Interviewer: What surface does the binder cover?

Designer: A patch on a methyltransferase domain-containing protein, made of a strand and the helices and loops around it. The binder is a nanobody.

Interviewer: The target sequence is: MNNYTDFASVYDILMEDIPYDDWADYIEKILRRHGIEKGLVLELGCGTGAMTRKMAQKGYDMIGIDISEDMLSVARQKSEGRDDGILYLCQDMREFELYGTVAAIFCVCATINYLLTTDELSKVFNLVSNYLDPGGLFIFDMDTRYLYEQVLADNTSYIEHEKGCFIWENGYYPDEMINEVNLTLFLKQENSLYRKHQETHTRRTYEPETIFKLLDDANLDVIGVYHELTDQKPRPDSERIYIVAKERYHENKLYI

The starting nanobody is: QVQLQESGGGLVQPGGSLRLSCAASGTTVGDNGMGWYRQAPGKERELVASIPVGGDAIYAESVEGRFTISRDNVKNTLYLQMNSLKPEDTAMYYCRDMTTNSWGQGTQVTVSS

Predicted complex (target, then binder):
């Protein structure tokens, strides 16, 4: 009688305006520019697999990692009957394990901003470096300080949808460069009732120079820095940037 | 296909300057991420300076303020201006096309009194 809205369905509603086709085309363009036209590719923070499936449709052998089994259950369900060959693993990106190396790793939709300390960034970057093929690519985006400070700017947003209404309350903490989002969902039920659901998302941004230092410490060479979805340099008003790093081969490194 | 030829190394006294050049063929210096790396005897190769595609120059902390990476797209050449050289800068210096993962043969820089 009363059906709960699947959390992953709510996630898809929140993300329905995301141009995943454009994102997938952009990632493919970068990969092909560096000679990666096929092979194993890992997505960190794959969620319900929207990007993972689009990259698989382009011919990559995809692995998707996410810490949320609920999200991965939806990802696996959406892959059923498609024979897309995607491997979904429920693991923490700060301590993930693979059985071998991959040609590329990407981490998009500002998933990096969920890493709240430079130590966590270093753990992830070291793992990325460990699991990349020689000369393999790491591609990620990052929400900027401009986005948190000047665009979100402690605002509250409201969206009315046929399945409910959603409220975003942003709070920016400039000393830590942390943006906290309080998300309140009123999910429409049968009988004219609504189910209240609340989440808090804490994200941190970093100065690009901090990111570059940590990448270098992990033997990942920054080869491109872009205003999102372009080939152009970041601007002072860029809300999201892409960073492309290449694994630094050295003679004594073990590739498993 | 891609060929990178370094030049401009040599022997120099502490506090001196050198300008390294990397002439490229089979690739376009202006379109690709380009970098200078160095390797001292018994050490791993390390980044000195790079110009990523779409980004500003990135410098190792040890050379920031002393070295300047630049390029001349007409001559298809990457440069490294090295000022205030120190004995610690003694190494073989390599040019790299980071996009194609191609390396030059290297040019020796020796800083000694």

Designer: Numbering runs sequentially along each chain, without an antibody scheme. Every structure and binding outcome here is a computer prediction, not a measurement.

Interviewer: Do p.Thr99Glu and p.Asn101Ser, together in CDR3, give the target a stronger partner?

Designer: Yes, a stronger one is predicted, and this candidate becomes the parent sequence. Like threonine, Glu99 rests against target His34 and makes a backbone hydrogen bond to Lys246, while the smaller Ser101 only grazes that lysine. The contacts don't explain the gain, and neither substitution can be credited alone.

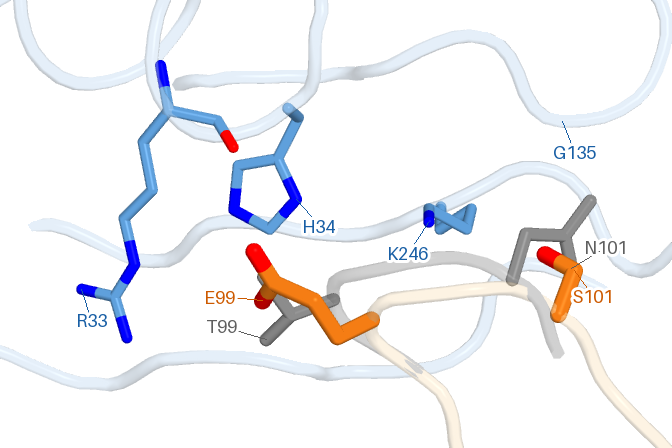
p.Thr99Glu and p.Asn101Ser near target His34 and Lys246, with old side chains gray, new ones orange and target residues blue. Each close-up shows one of several predicted models, with close polar atoms joined by dashes; the text counts only contacts that most of the models share.

Interviewer: What would you expect from p.Pro52Trp in CDR2 with p.Thr100Asp in CDR3?

Designer: Much weaker binding, likely. Pro52 lies along the target strand from Val222 to Val225, while Thr100 just brushes Lys246. The candidate has no reliable placement. Tryptophan may be too bulky, though the aspartate could contribute.

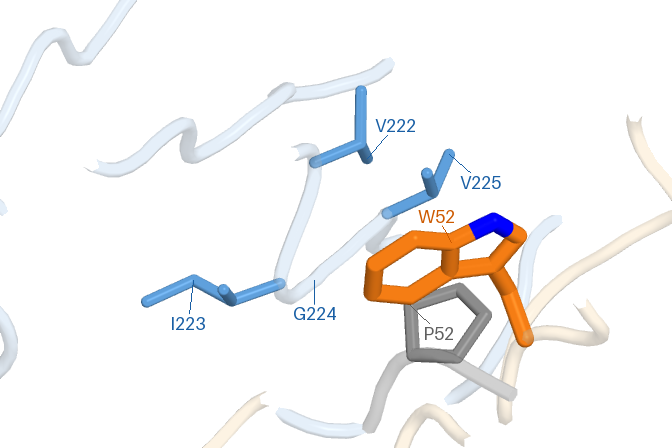
p.Pro52Trp beside target Val222 to Val225.

Interviewer: Does p.Arg96Pro in CDR3 hurt or help?

Designer: It hurts predicted binding badly. Arg96 forms a salt bridge with target Asp221. Proline cannot, and may also distort the backbone; no dependable complex emerges.

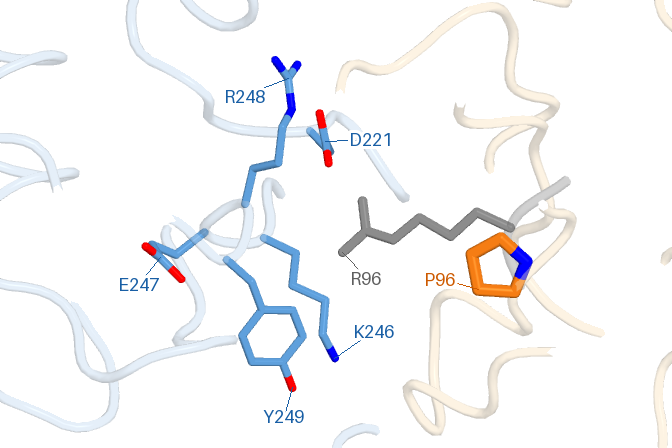
p.Arg96Pro near target Asp221 and Arg248.

Interviewer: Do p.Pro52Glu and p.Ile58Glu, both in CDR2, make a stronger partner?

Designer: No, a far weaker one is predicted, with its position uncertain. Pro52 covers the strand, and Ile58 meets target Phe212 and Val222. Burying charges against these greasy residues is probably costly.

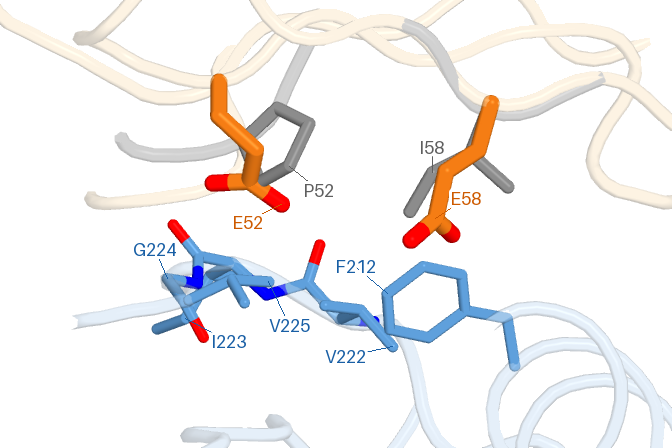
p.Pro52Glu and p.Ile58Glu laid onto the parent sequence's pose, by target Phe212 and Val222 to Val225.

Interviewer: What would you expect from p.Ile58Val?

Designer: Expect much weaker binding. Valine still touches target Phe212 but, being one carbon shorter, loses Val222. The position seems to need isoleucine's reach.

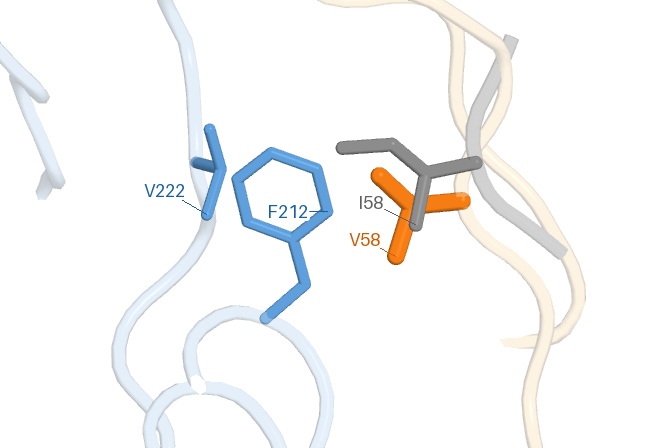
p.Ile58Val beside target Phe212 and Val222.

Interviewer: Say whether p.Gly54Glu in CDR2 hurts or helps.

Designer: It hurts greatly in the prediction. Gly54 skims target Val225, Tyr226, Lys233 and Pro234, and with glutamate the binder finds no convincing position. A long, charged side chain may fit poorly here.

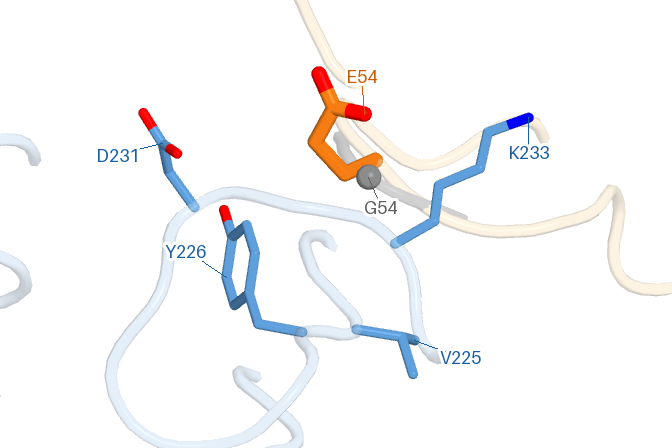
p.Gly54Glu near target Val225, Tyr226 and Lys233.

Interviewer: Does p.Pro52Leu give a stronger partner than the parent sequence?

Designer: No, a far weaker one, as modelled. Leucine keeps target Ile223 and Val225 but loses Val222 and Gly224. Binder Val53 also loses its backbone hydrogen bonds to target Ile223 and Val225, despite a new bond from binder Glu99 to target His34. Leucine apparently disrupts the pairing of the two backbones.

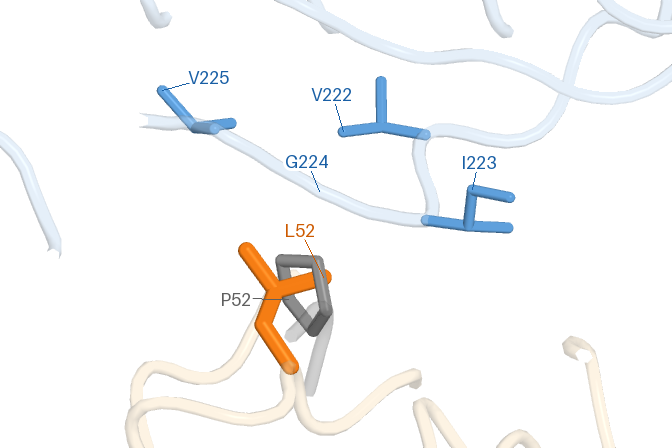
p.Pro52Leu against target Val222 to Val225.

Interviewer: What would you expect from p.Val53Thr in CDR2?

Designer: Stronger binding, probably, so it joins the parent sequence. Threonine keeps both backbone bonds and the contact with target Tyr226. It has valine's branched shape with a hydroxyl replacing a methyl, but the unchanged contacts leave the gain unexplained.

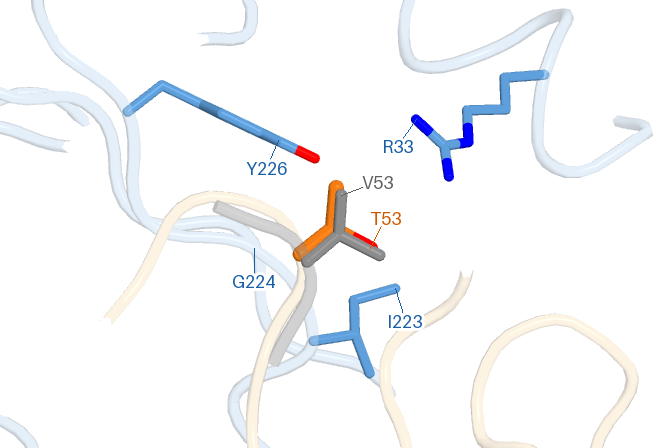
p.Val53Thr near target Ile223 and Tyr226.

Interviewer: Does p.Pro52Leu with p.Gly55Asp, also in CDR2, hurt or help?

Designer: Predicted binding suffers heavily. Pro52 lines the strand and Gly55 lightly touches target Val225 and Lys233, whereas the candidate cannot be placed reliably. Leucine is damaging alone, so this says little about aspartate.

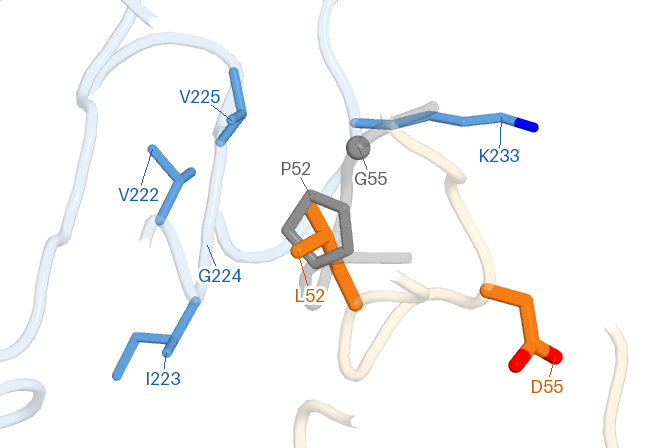
p.Pro52Leu and p.Gly55Asp by target Val222 to Val225 and Lys233.

Interviewer: Do p.Asp56Met in CDR2 and p.Arg96Lys make a stronger partner?

Designer: No, a weaker one is predicted. Lys96 preserves the salt bridge to target Asp221. Met56 trades aspartate's bridge to target Lys233 for contact with Phe212, and binder Gly54 loses a backbone bond to that lysine. Releasing Lys233 is a plausible cause, though neither substitution is isolated.

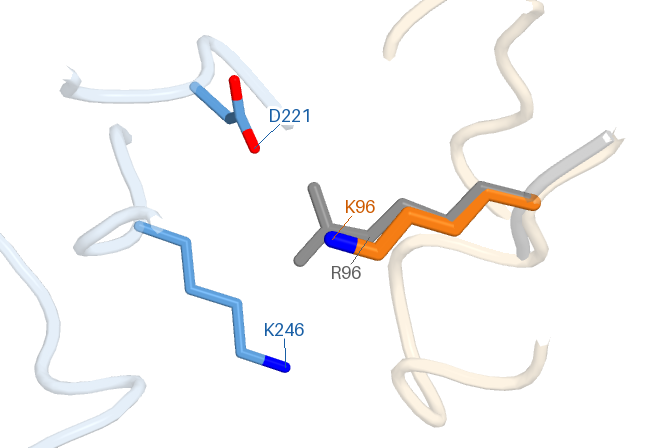
p.Arg96Lys near target Asp221 and Lys246.

Interviewer: What would you expect from p.Pro52Met?

Designer: Far weaker binding, likely. Proline's close fit on the strand gives way to an uncertain complex. A flexible, greasy chain seems a poor replacement for the compact ring.

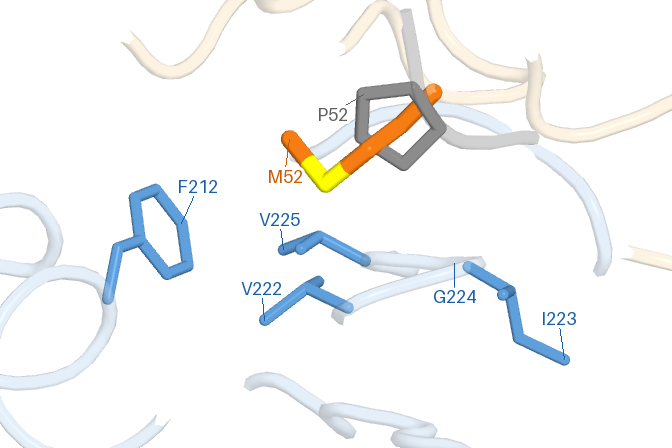
p.Pro52Met near target Phe212 and Val222 to Val225.

Interviewer: Say whether p.Ile58Leu hurts or helps.

Designer: It hurts predicted binding. Leucine still reaches target Phe212 and Val222, but binder Pro52 loses target Gly224, and binder Gly54 its backbone bond to target Lys233. Different branching may nudge the loop out of place.

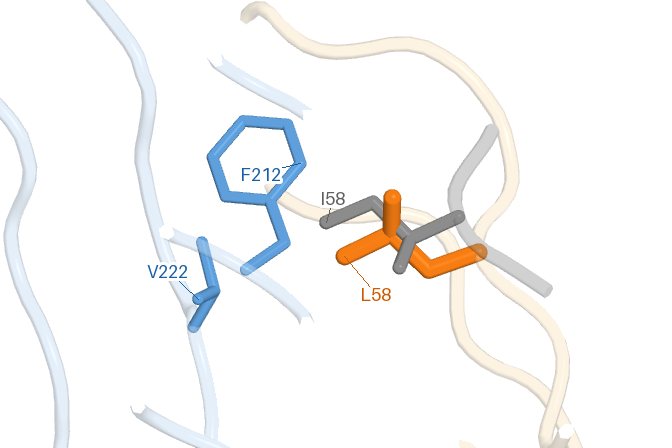
p.Ile58Leu beside target Phe212 and Val222.

Interviewer: Is p.Pro52Ile a stronger partner for the target?

Designer: No, it is computed to be weaker. Isoleucine holds target Val222, Ile223 and Val225 but misses Gly224. Binder Tyr37 gains contact with target Arg248, yet backbone bonds vanish from binder Asp31, Thr53 and Gly54 to target Arg33, Val225 and Lys233, respectively. Proline probably sets the loop's shape as well as filling space.

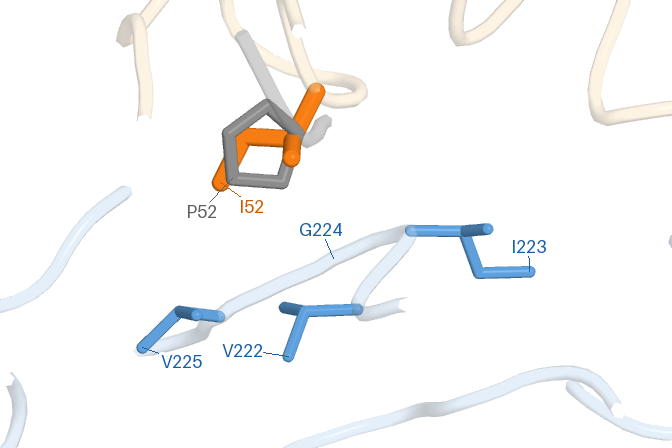
p.Pro52Ile against target Val222 to Val225.

Interviewer: What would you expect from p.Ser50Asp in CDR2?

Designer: Expect much weaker binding. Serine only grazes target Val222, and with aspartate no trustworthy arrangement appears. A charge beside that nonpolar residue may be hard to accommodate.

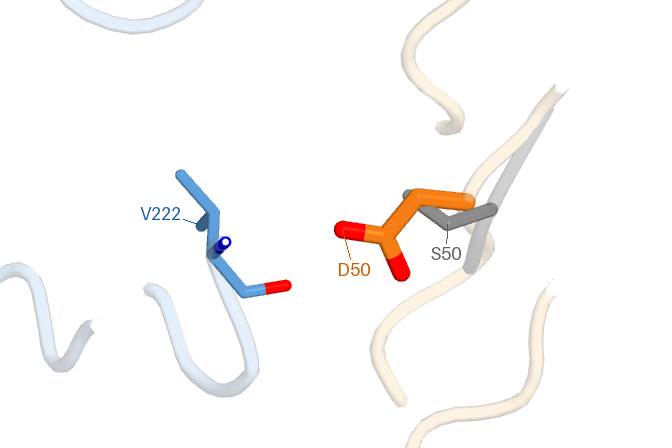
p.Ser50Asp laid onto the parent sequence's pose, next to target Val222.

Interviewer: Does p.Gly54Pro hurt or help?

Designer: It helps predicted binding greatly and enters the parent sequence. Glycine's backbone bonds to target Lys233; proline's bonds to Val225 instead, and the residue nestles against Tyr226, Gln232 and Lys233. Binder Thr53 gives up target Val225 and Tyr226, and binder Tyr37 loses some contact with target Asp221. The ring probably stiffens the loop while adding snug contact.

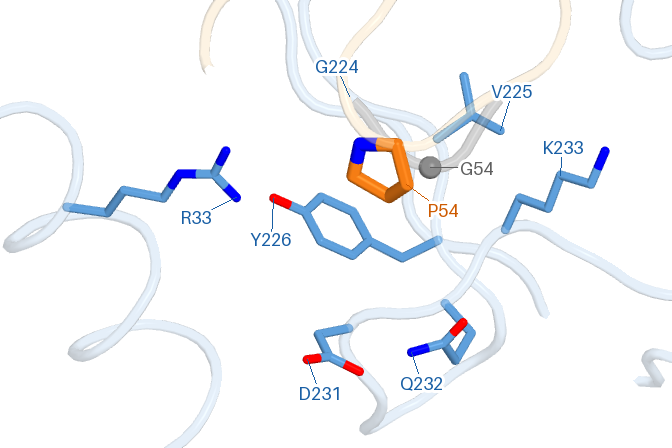
p.Gly54Pro among target Val225, Tyr226, Gln232 and Lys233.

Interviewer: Does p.Pro54Glu give a stronger partner?

Designer: No, a far weaker one is predicted. Glutamate retains the bond to target Val225 and the Tyr226 contact, but loses Gln232 and Lys233. Binder Pro52 loses most of the strand, although binder Arg96 and Trp103 now touch target Arg248. This again suggests that position 54 needs something compact.

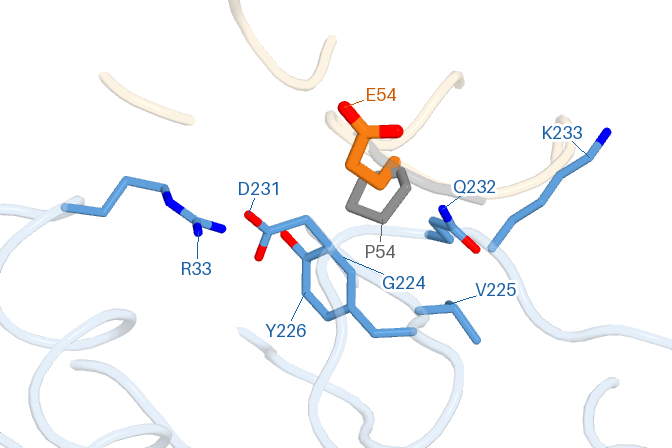
p.Pro54Glu among target Val225, Tyr226, Gln232 and Lys233.

Interviewer: What would you expect from p.Gly55Tyr?

Designer: Expect roughly unchanged binding, so the parent sequence stays. Tyrosine leans on target Phe212, Val225 and Pro234, where glycine makes little contact. Binder Tyr37 gains contact with target Asp221 and Arg248, and binder Trp103 bonds to the backbone of target Tyr249, but binder Pro52 loses target Val225. More contact need not mean a better fit.

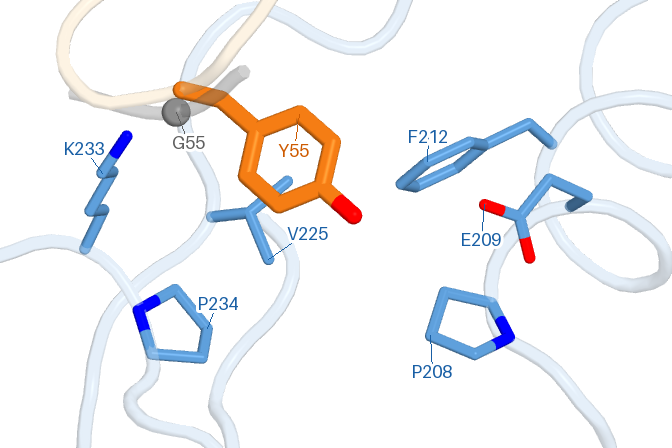
p.Gly55Tyr near target Phe212, Val225 and Pro234.

Interviewer: Which design comes out best?

Designer: The one carrying p.Val53Thr, p.Gly54Pro, p.Thr99Glu and p.Asn101Ser. Its interface is confidently modelled, and it is predicted to bind far better than the starting nanobody.

Its sequence is: QVQLQESGGGLVQPGGSLRLSCAASGTTVGDNGMGWYRQAPGKERELVASIPTPGDAIYAESVEGRFTISRDNVKNTLYLQMNSLKPEDTAMYYCRDMETSSWGQGTQVTVSS

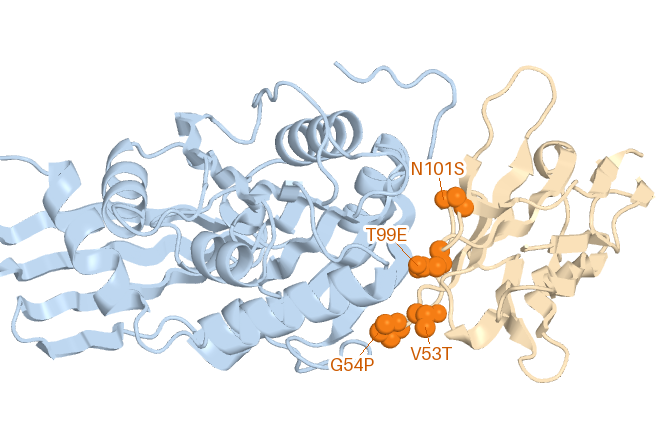
The final complex, with the target pale blue, the binder pale orange and side chains that differ from the start as orange spheres.

Interviewer: What does this target want from a binder?

Designer: The predictions favor a firm CDR2 laid along the target strand from Val222 to Tyr226. That means proline at binder positions 52 and 54, threonine between them, and backbone hydrogen bonds to target Ile223 and Val225. Position 58 does best with isoleucine, bridging target Phe212 and Val222.

Around that core, they favor keeping binder Asp56 paired with target Lys233, and a positive charge at 96 facing target Asp221, which also bonds to binder Tyr37. Binder Glu99, carried along with Ser101, bonds to target His34.

They argue against replacing Pro52, shortening or rebranching Ile58, putting proline at 96, or placing acidic side chains at 50 or 54. Tyrosine at 55 is tolerated but brings no predicted gain.